The target was bacterial 7,8-dihydroneopterin aldolase, with the sequence: MDIVFIKQLQVDTVIGVYDWEKSILQRLLLDLTLTTDNQRAAATDDIGLTLDYAVIAEKVTALITAQPIELIETVAERVAQMLLTDFATSKVEVTVSKPGAVAQALTVGVHIVRSANDIRPPRRSV

The starting design was a minibinder of 87 residues: MTKQEIFAELAERLSDDELASAEQGAKALVSQGGTITFKDDSPETNDLRAKLAAYAFKAGDPDLAETFLGESEERHKRAEELIEEKQ

A model of the two together, with the target as the first chain:
Amino acid sequence: MDIVFIKQLQVDTVIGVYDWEKSILQRLLLDLTLTTDNQRAAATDDIGLTLDYAVIAEKVTALITAQPIELIETVAERVAQMLLTDFATSKVEVTVSKPGAVAQALTVGVHIVRSANDIRPPRRSV
Amino acid sequence: MTKQEIFAELAERLSDDELASAEQGAKALVSQGGTITFKDDSPETNDLRAKLAAYAFKAGDPDLAETFLGESEERHKRAEELIEEKQ
């Protein structure tokens, strides 16, 4: 299986739990890895058969900036779920970094791995 | 009011809790480095600009205070309005 990836996608957004963070744009950096099969697109030189990294970047940015989010864990989870739902991928890896959030560290962040097999079964209605 | 008069007056009128929050924010924003980007020019965001500026001035950094407040007449005016509200 192949991958399509984006490294260090820069998203300026409202993020964090502190009151002052609600009025500031802060930079998040995202690393995205989407598992896919690129052979079909390559065989026909057809962008319609590949994961379009420009569309991925646009949708990820729009998702993160649509409303304030407090936790980078929430950002990572929502991005992973959107990618698995909206794109032809069986597995995603999402790293969300918040540089400068801890003065002693260049960056801090979370890394998650999600696959289509991790989709929760629908709950039965009562 | 001049910028220095605004900074000094607001630093006197802010509560200890407001100054502590402004200190936390100012230190974090400086630690992140780069350009500080406020979300918008809403009254809430302009209040944050003014509170950060007042803290920085009280801490002896008038250049940082001017950076936090910015150059806009609107931001200046909102800081004056905030002072009036804090009486």

The site comprised a short target helix bearing Trp20 and Ser23, the stretch from Ile24 to Gln26, and a loop around Gly100. On the binder's second helix, Ala28 and Leu29 lay against target Trp20, while Gln24 and Gln32 formed hydrogen bonds with target Tyr18 and Gln26, respectively. In the following binder loop, Thr37 and Lys39 paired backbone to backbone with target Leu25 and Ser23, and Phe38 rested on target Ile24. Thr45, in the binder's third helix, met target Ser23.

All structures and binding outcomes described here came from computational prediction, and none was measured.

## Variant 1: positions 38 and 45

The binder bearing Phe38 to Tyr and Thr45 to Tyr was predicted to stick to the target far worse than the running best, then the starting design. The original residues had touched target Ile24 and Ser23. The mutations added a hydroxyl and a bulky ring, respectively, but no reliable binding arrangement emerged to show which mattered.

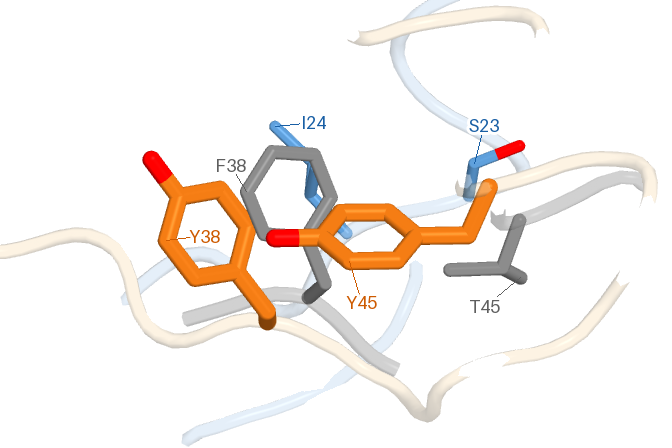
Binder Phe38 to Tyr and Thr45 to Tyr, with old side chains in gray, new ones in orange, and target Ser23 and Ile24 in blue. In every panel, a dashed line is a polar contact in that particular model; the text counts only contacts that most of the models share.

## Variant 2: positions 24 and 45

With Gln24 to Val and Thr45 to Leu, the binder was expected to associate far less readily than the running best. Valine could not supply the glutamine's hydrogen bond to target Tyr18, and leucine may have crowded target Ser23. Both explanations were conjectural, because the complex could not be modelled with confidence.

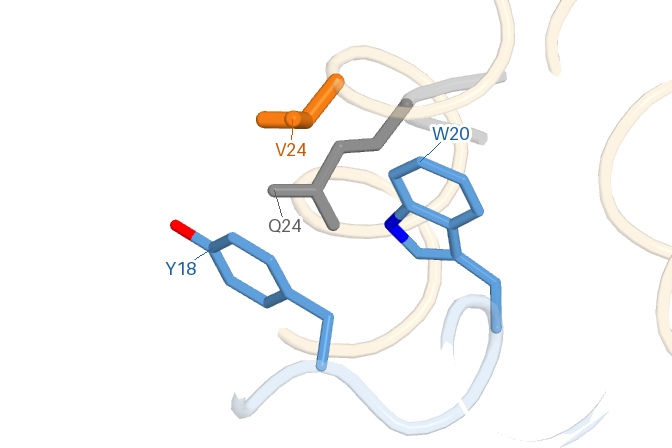
Binder Gln24 to Val beside target Tyr18 and Trp20.

## Variant 3: positions 28 and 39

After Ala28 to Val and Lys39 to Ile, the predicted interaction suffered greatly. The alanine had contacted target Trp20, and the lysine target Val14 and Ser23. Both replacements branch close to the backbone, which might have strained the helix or loop, but the binder's placement was too uncertain to tell.

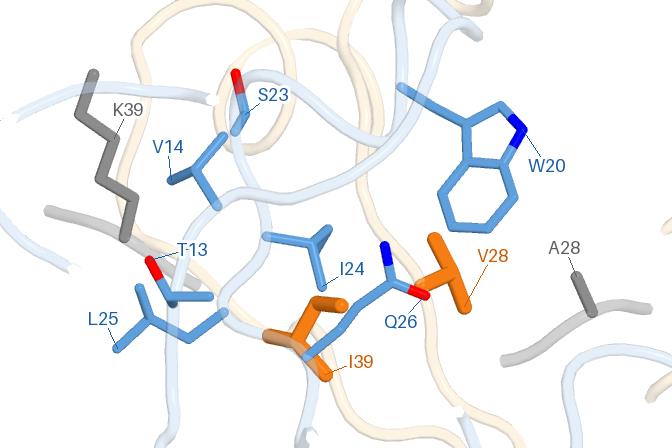
Binder Lys39 to Ile and Ala28 to Val, overlaid on the earlier design's pose, with target Val14, Trp20 and Ser23 to Gln26.

## Variant 4: position 28

The computed affinity of the Ala28 to Arg variant came out ahead of the running best. Alanine had reached only target Trp20. Arginine kept that contact, extended to target Ala101, and formed a salt bridge with target Glu21 and a hydrogen bond with target Gln26. Its hydrocarbon stem and charged tip apparently suited this mixed surface, despite the like charge of target Lys98 nearby.

Elsewhere, binder Gln24 gained contact with target Trp20 as binder Leu29 lost it, and binder Gln32 gave up its bond to target Gln26. This variant became the running best.

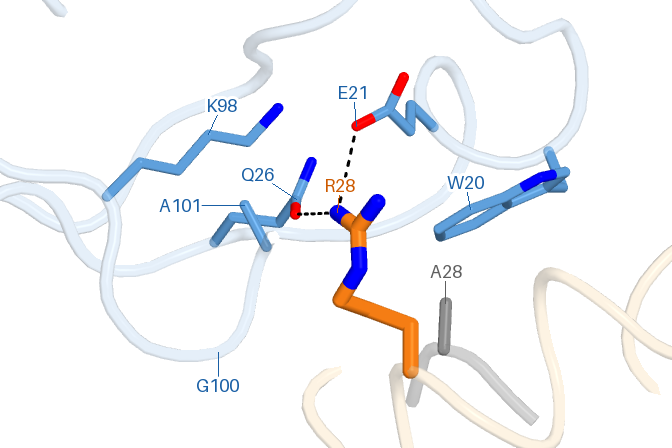
Binder Ala28 to Arg among target Trp20, Glu21, Gln26, Lys98 and Ala101.

## Variant 5: positions 28 and 38

A binder carrying Arg28 to Met and Phe38 to Ile was predicted to hold the target far more weakly than the running best. Methionine still lay against target Trp20 and Ala101 but lacked arginine's polar bonds, while isoleucine only grazed target Ile24, where the phenyl ring had rested. Either loss could have contributed.

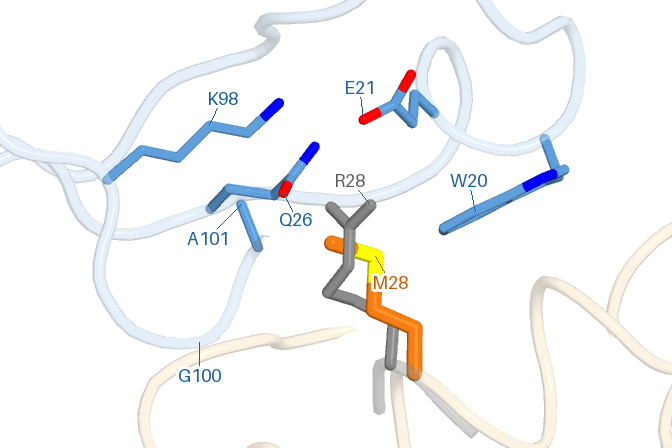
Binder Arg28 to Met with target Trp20, Glu21, Gln26 and Ala101.

## Variant 6: position 39

The Lys39 to Trp variant was modelled as associating much less readily than the running best. Lysine had fitted against target Val14, Ser23, Ile24 and Leu25 while its backbone bonded to that serine. The large, rigid indole may have been incompatible with this fit, although no dependable structure was obtained.

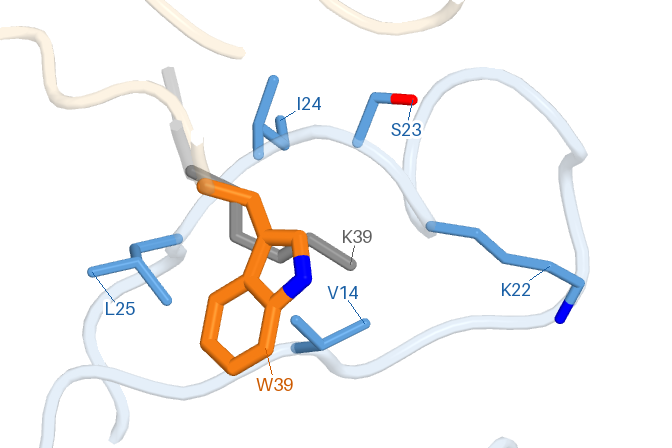
Binder Lys39 to Trp near target Val14 and Lys22 to Leu25.

## Variant 7: position 28

With Arg28 to Phe, the predicted interaction was essentially unaffected. The ring gave up the polar bonds to target Glu21 and Gln26 and settled against target Trp20, Ile24 and Gln26. Aromatic packing seemed to compensate, but the running best retained arginine.

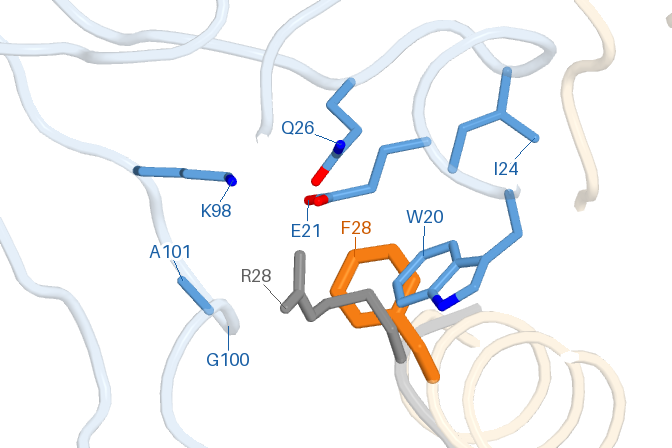
Binder Arg28 to Phe with target Trp20, Glu21, Ile24 and Gln26.

## Variant 8: positions 24 and 44

For Gln24 to Leu with Glu44 to Pro, computed affinity fell behind the running best. Leucine still touched target Trp20 but lost glutamine's hydrogen bond to it, along with the contact to target Tyr18. Proline, like the glutamate, scarcely reached target Ser23, though it may have disturbed the binder's third helix.

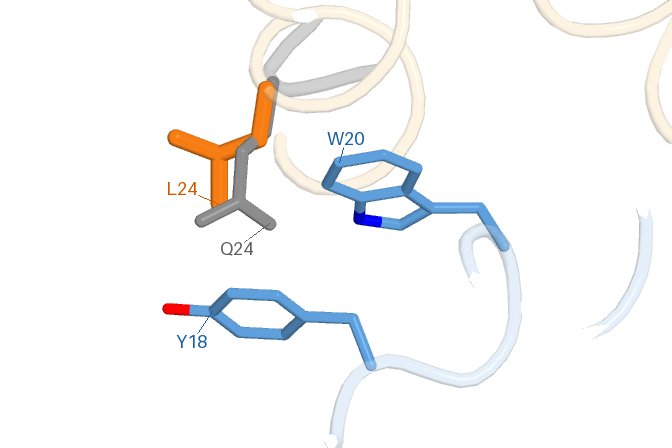
Binder Gln24 to Leu beside target Tyr18 and Trp20.

## Variant 9: position 45

The binder bearing Thr45 to His was predicted to stick far worse than the running best. Threonine had sat against target Ser23, whereas the histidine variant found no well-defined position on the target. This single mutation suggested that a ring was poorly accommodated there.

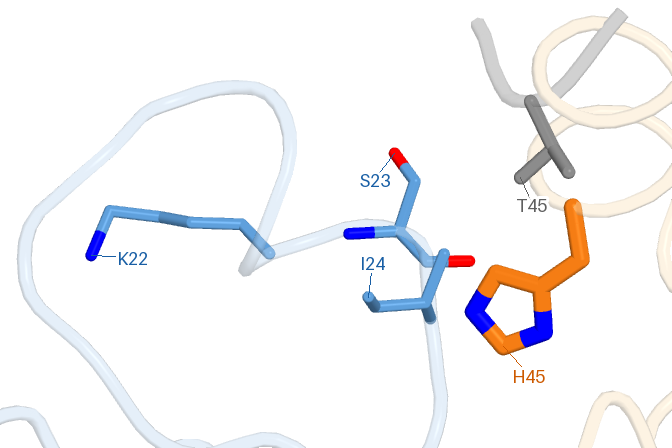
Binder Thr45 to His near target Lys22, Ser23 and Ile24.

## Variant 10: positions 28 and 39

With Arg28 to Met and Lys39 to Tyr, the binder was expected to associate less readily than the running best. Of arginine's partners, methionine kept only target Trp20. Tyrosine preserved the backbone bond to target Ser23 and the contact with target Val14, so a ring could be accommodated, but it lost target Ile24 and Leu25.

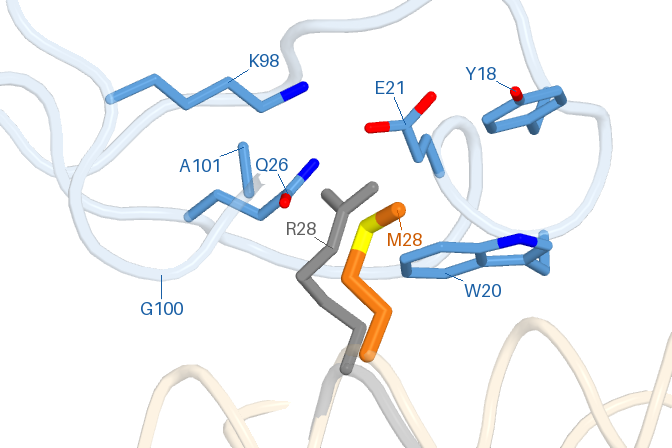
Binder Arg28 to Met with target Tyr18, Trp20, Glu21 and Gln26.

## Variant 11: positions 28 and 38

Arg28 to Tyr together with Phe38 to Tyr left the modelled interaction about the same. Binder Tyr28 lacked the salt bridge but still covered target Trp20 and bonded to target Gln26. Binder Tyr38 merely brushed target Ile24, a loss perhaps offset by a new hydrogen bond from binder Gln32 to the backbone of target Gly100. Neither mutation was kept.

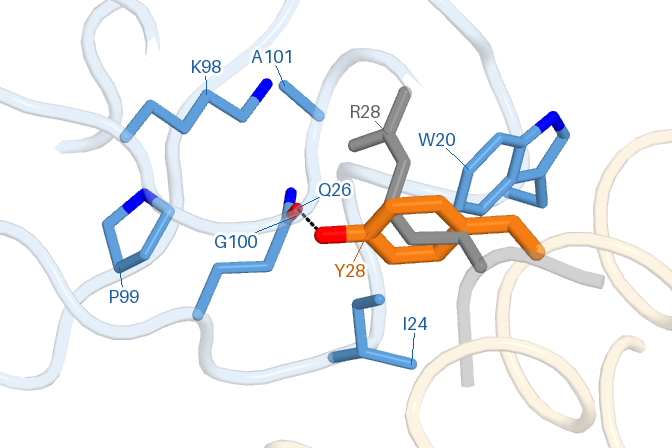
Binder Arg28 to Tyr among target Trp20, Ile24, Gln26 and Gly100.

## Variant 12: positions 34 and 45

The predicted affinity of the variant with Gly34 to Ile and Thr45 to Ser came out far behind the running best. The glycine had no steady partner, and isoleucine hardly reached target Pro99. Serine, lacking threonine's methyl group, largely lost contact with target Ser23. That loss or reduced loop flexibility could have been responsible.

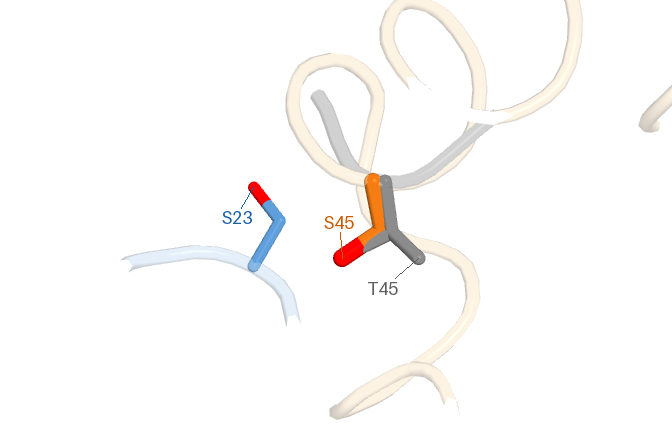
Binder Thr45 to Ser beside target Ser23.

## Variant 13: positions 28 and 32

The binder carrying Arg28 to Trp and Gln32 to Tyr was predicted to adhere less well than the running best. Tryptophan lay against target Trp20, Gly100 and Ala101, and tyrosine met target Gly100, whereas glutamine had only skimmed target Pro99. The added packing apparently did not repay the lost polar bonds or the extra bulk.

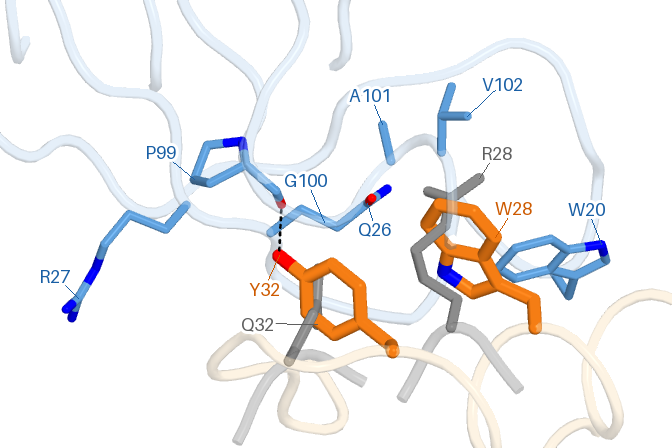
Binder Arg28 to Trp and Gln32 to Tyr with target Trp20, Gln26 and Pro99 to Val102.

## Variant 14: positions 38 and 39

With Phe38 to Tyr and Lys39 to Met, the binder was computed to associate far less readily than the running best. Both original residues had contacted target Ile24, and lysine also paired with the target backbone. No trustworthy complex emerged, so the contacts left the result unexplained.

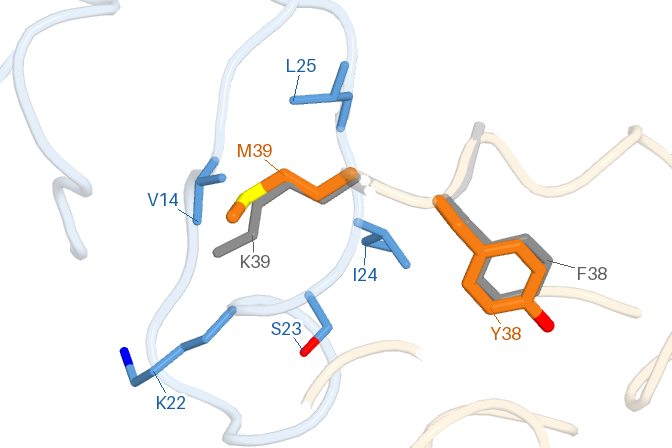
Binder Lys39 to Met and Phe38 to Tyr near target Val14 and Lys22 to Leu25.

## Variant 15: positions 31 and 32

After Ser31 to Ala and Gln32 to Ser, the predicted interaction benefited. Direct contacts did not explain this, since neither position engaged the target appreciably before or after. Binder Arg28 gained a hydrogen bond to the backbone of target Pro99 and contact with target Gly100, but lost its salt bridge, while binder Phe38 lost its packing against target Ile24. Alanine may have stabilized the helix, or the shorter serine may have made room for arginine. Both mutations were carried forward.

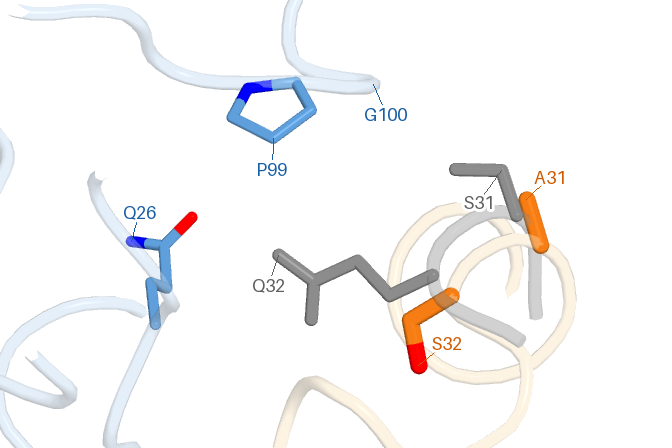
Binder Gln32 to Ser and Ser31 to Ala with target Gln26, Pro99 and Gly100.

## Variant 16: positions 21 and 25

For Ser21 to Asp with Gly25 to Tyr, computed affinity came out ahead of the running best. Both old residues had made only glancing contact with target Trp20. Both new ones lay against it, and tyrosine also reached target Ile24. Fuller coverage of this hydrophobic patch probably helped, although neither mutation was tested alone. Binder Arg28 traded its contacts with target Pro99 and Gly100 for its earlier salt bridge, binder Ala31 met target Gly100, and binder Gln24 left target Tyr18. Both mutations were kept.

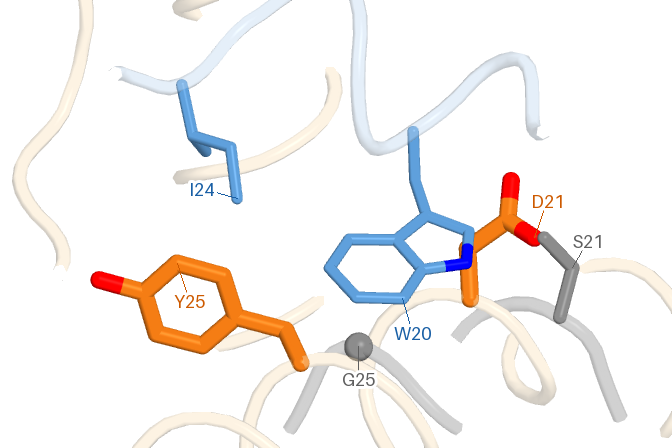
Binder Gly25 to Tyr and Ser21 to Asp beside target Trp20 and Ile24.

## The resulting design

The best design overall combined Ser21 to Asp, Gly25 to Tyr, Ala28 to Arg, Ser31 to Ala and Gln32 to Ser. It had a confidently modelled interface and was predicted to bind far better than the start. Its sequence was: MTKQEIFAELAERLSDDELADAEQYAKRLVASGGTITFKDDSPETNDLRAKLAAYAFKAGDPDLAETFLGESEERHKRAEELIEEKQ

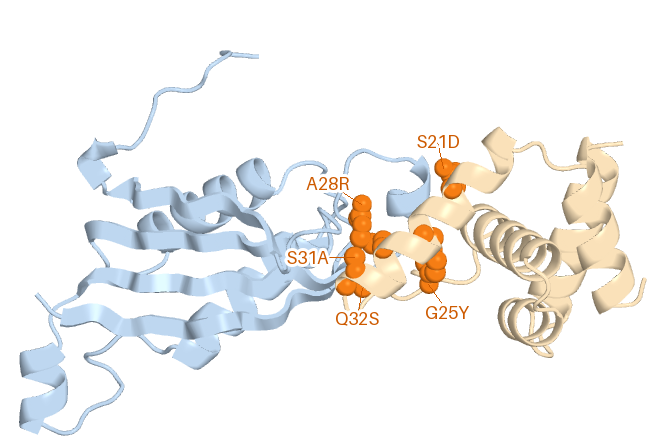
The final complex, with the target in pale blue, the binder in pale orange, and side chains differing from the start as orange spheres.

The predictions favored a binder helix that surrounded target Trp20, here with Asp21, Gln24, Tyr25 and Arg28. Binder position 28 suited a long side chain combining packing with polar bonds to target Glu21 and Gln26. Phenylalanine did about as well, as did tyrosine in a paired change, whereas variants containing methionine or tryptophan fell behind. Small residues were favored jointly at binder positions 31 and 32.

The predictions also favored preserving the backbone pairing of binder Thr37 and Lys39 with target Leu25 and Ser23, with flexible lysine at 39 and compact threonine at 45. Every variant that replaced Lys39 or Thr45 fared worse, though usually alongside another mutation. The clearest substitutions to avoid, each tested alone, were tryptophan at 39 and histidine at 45.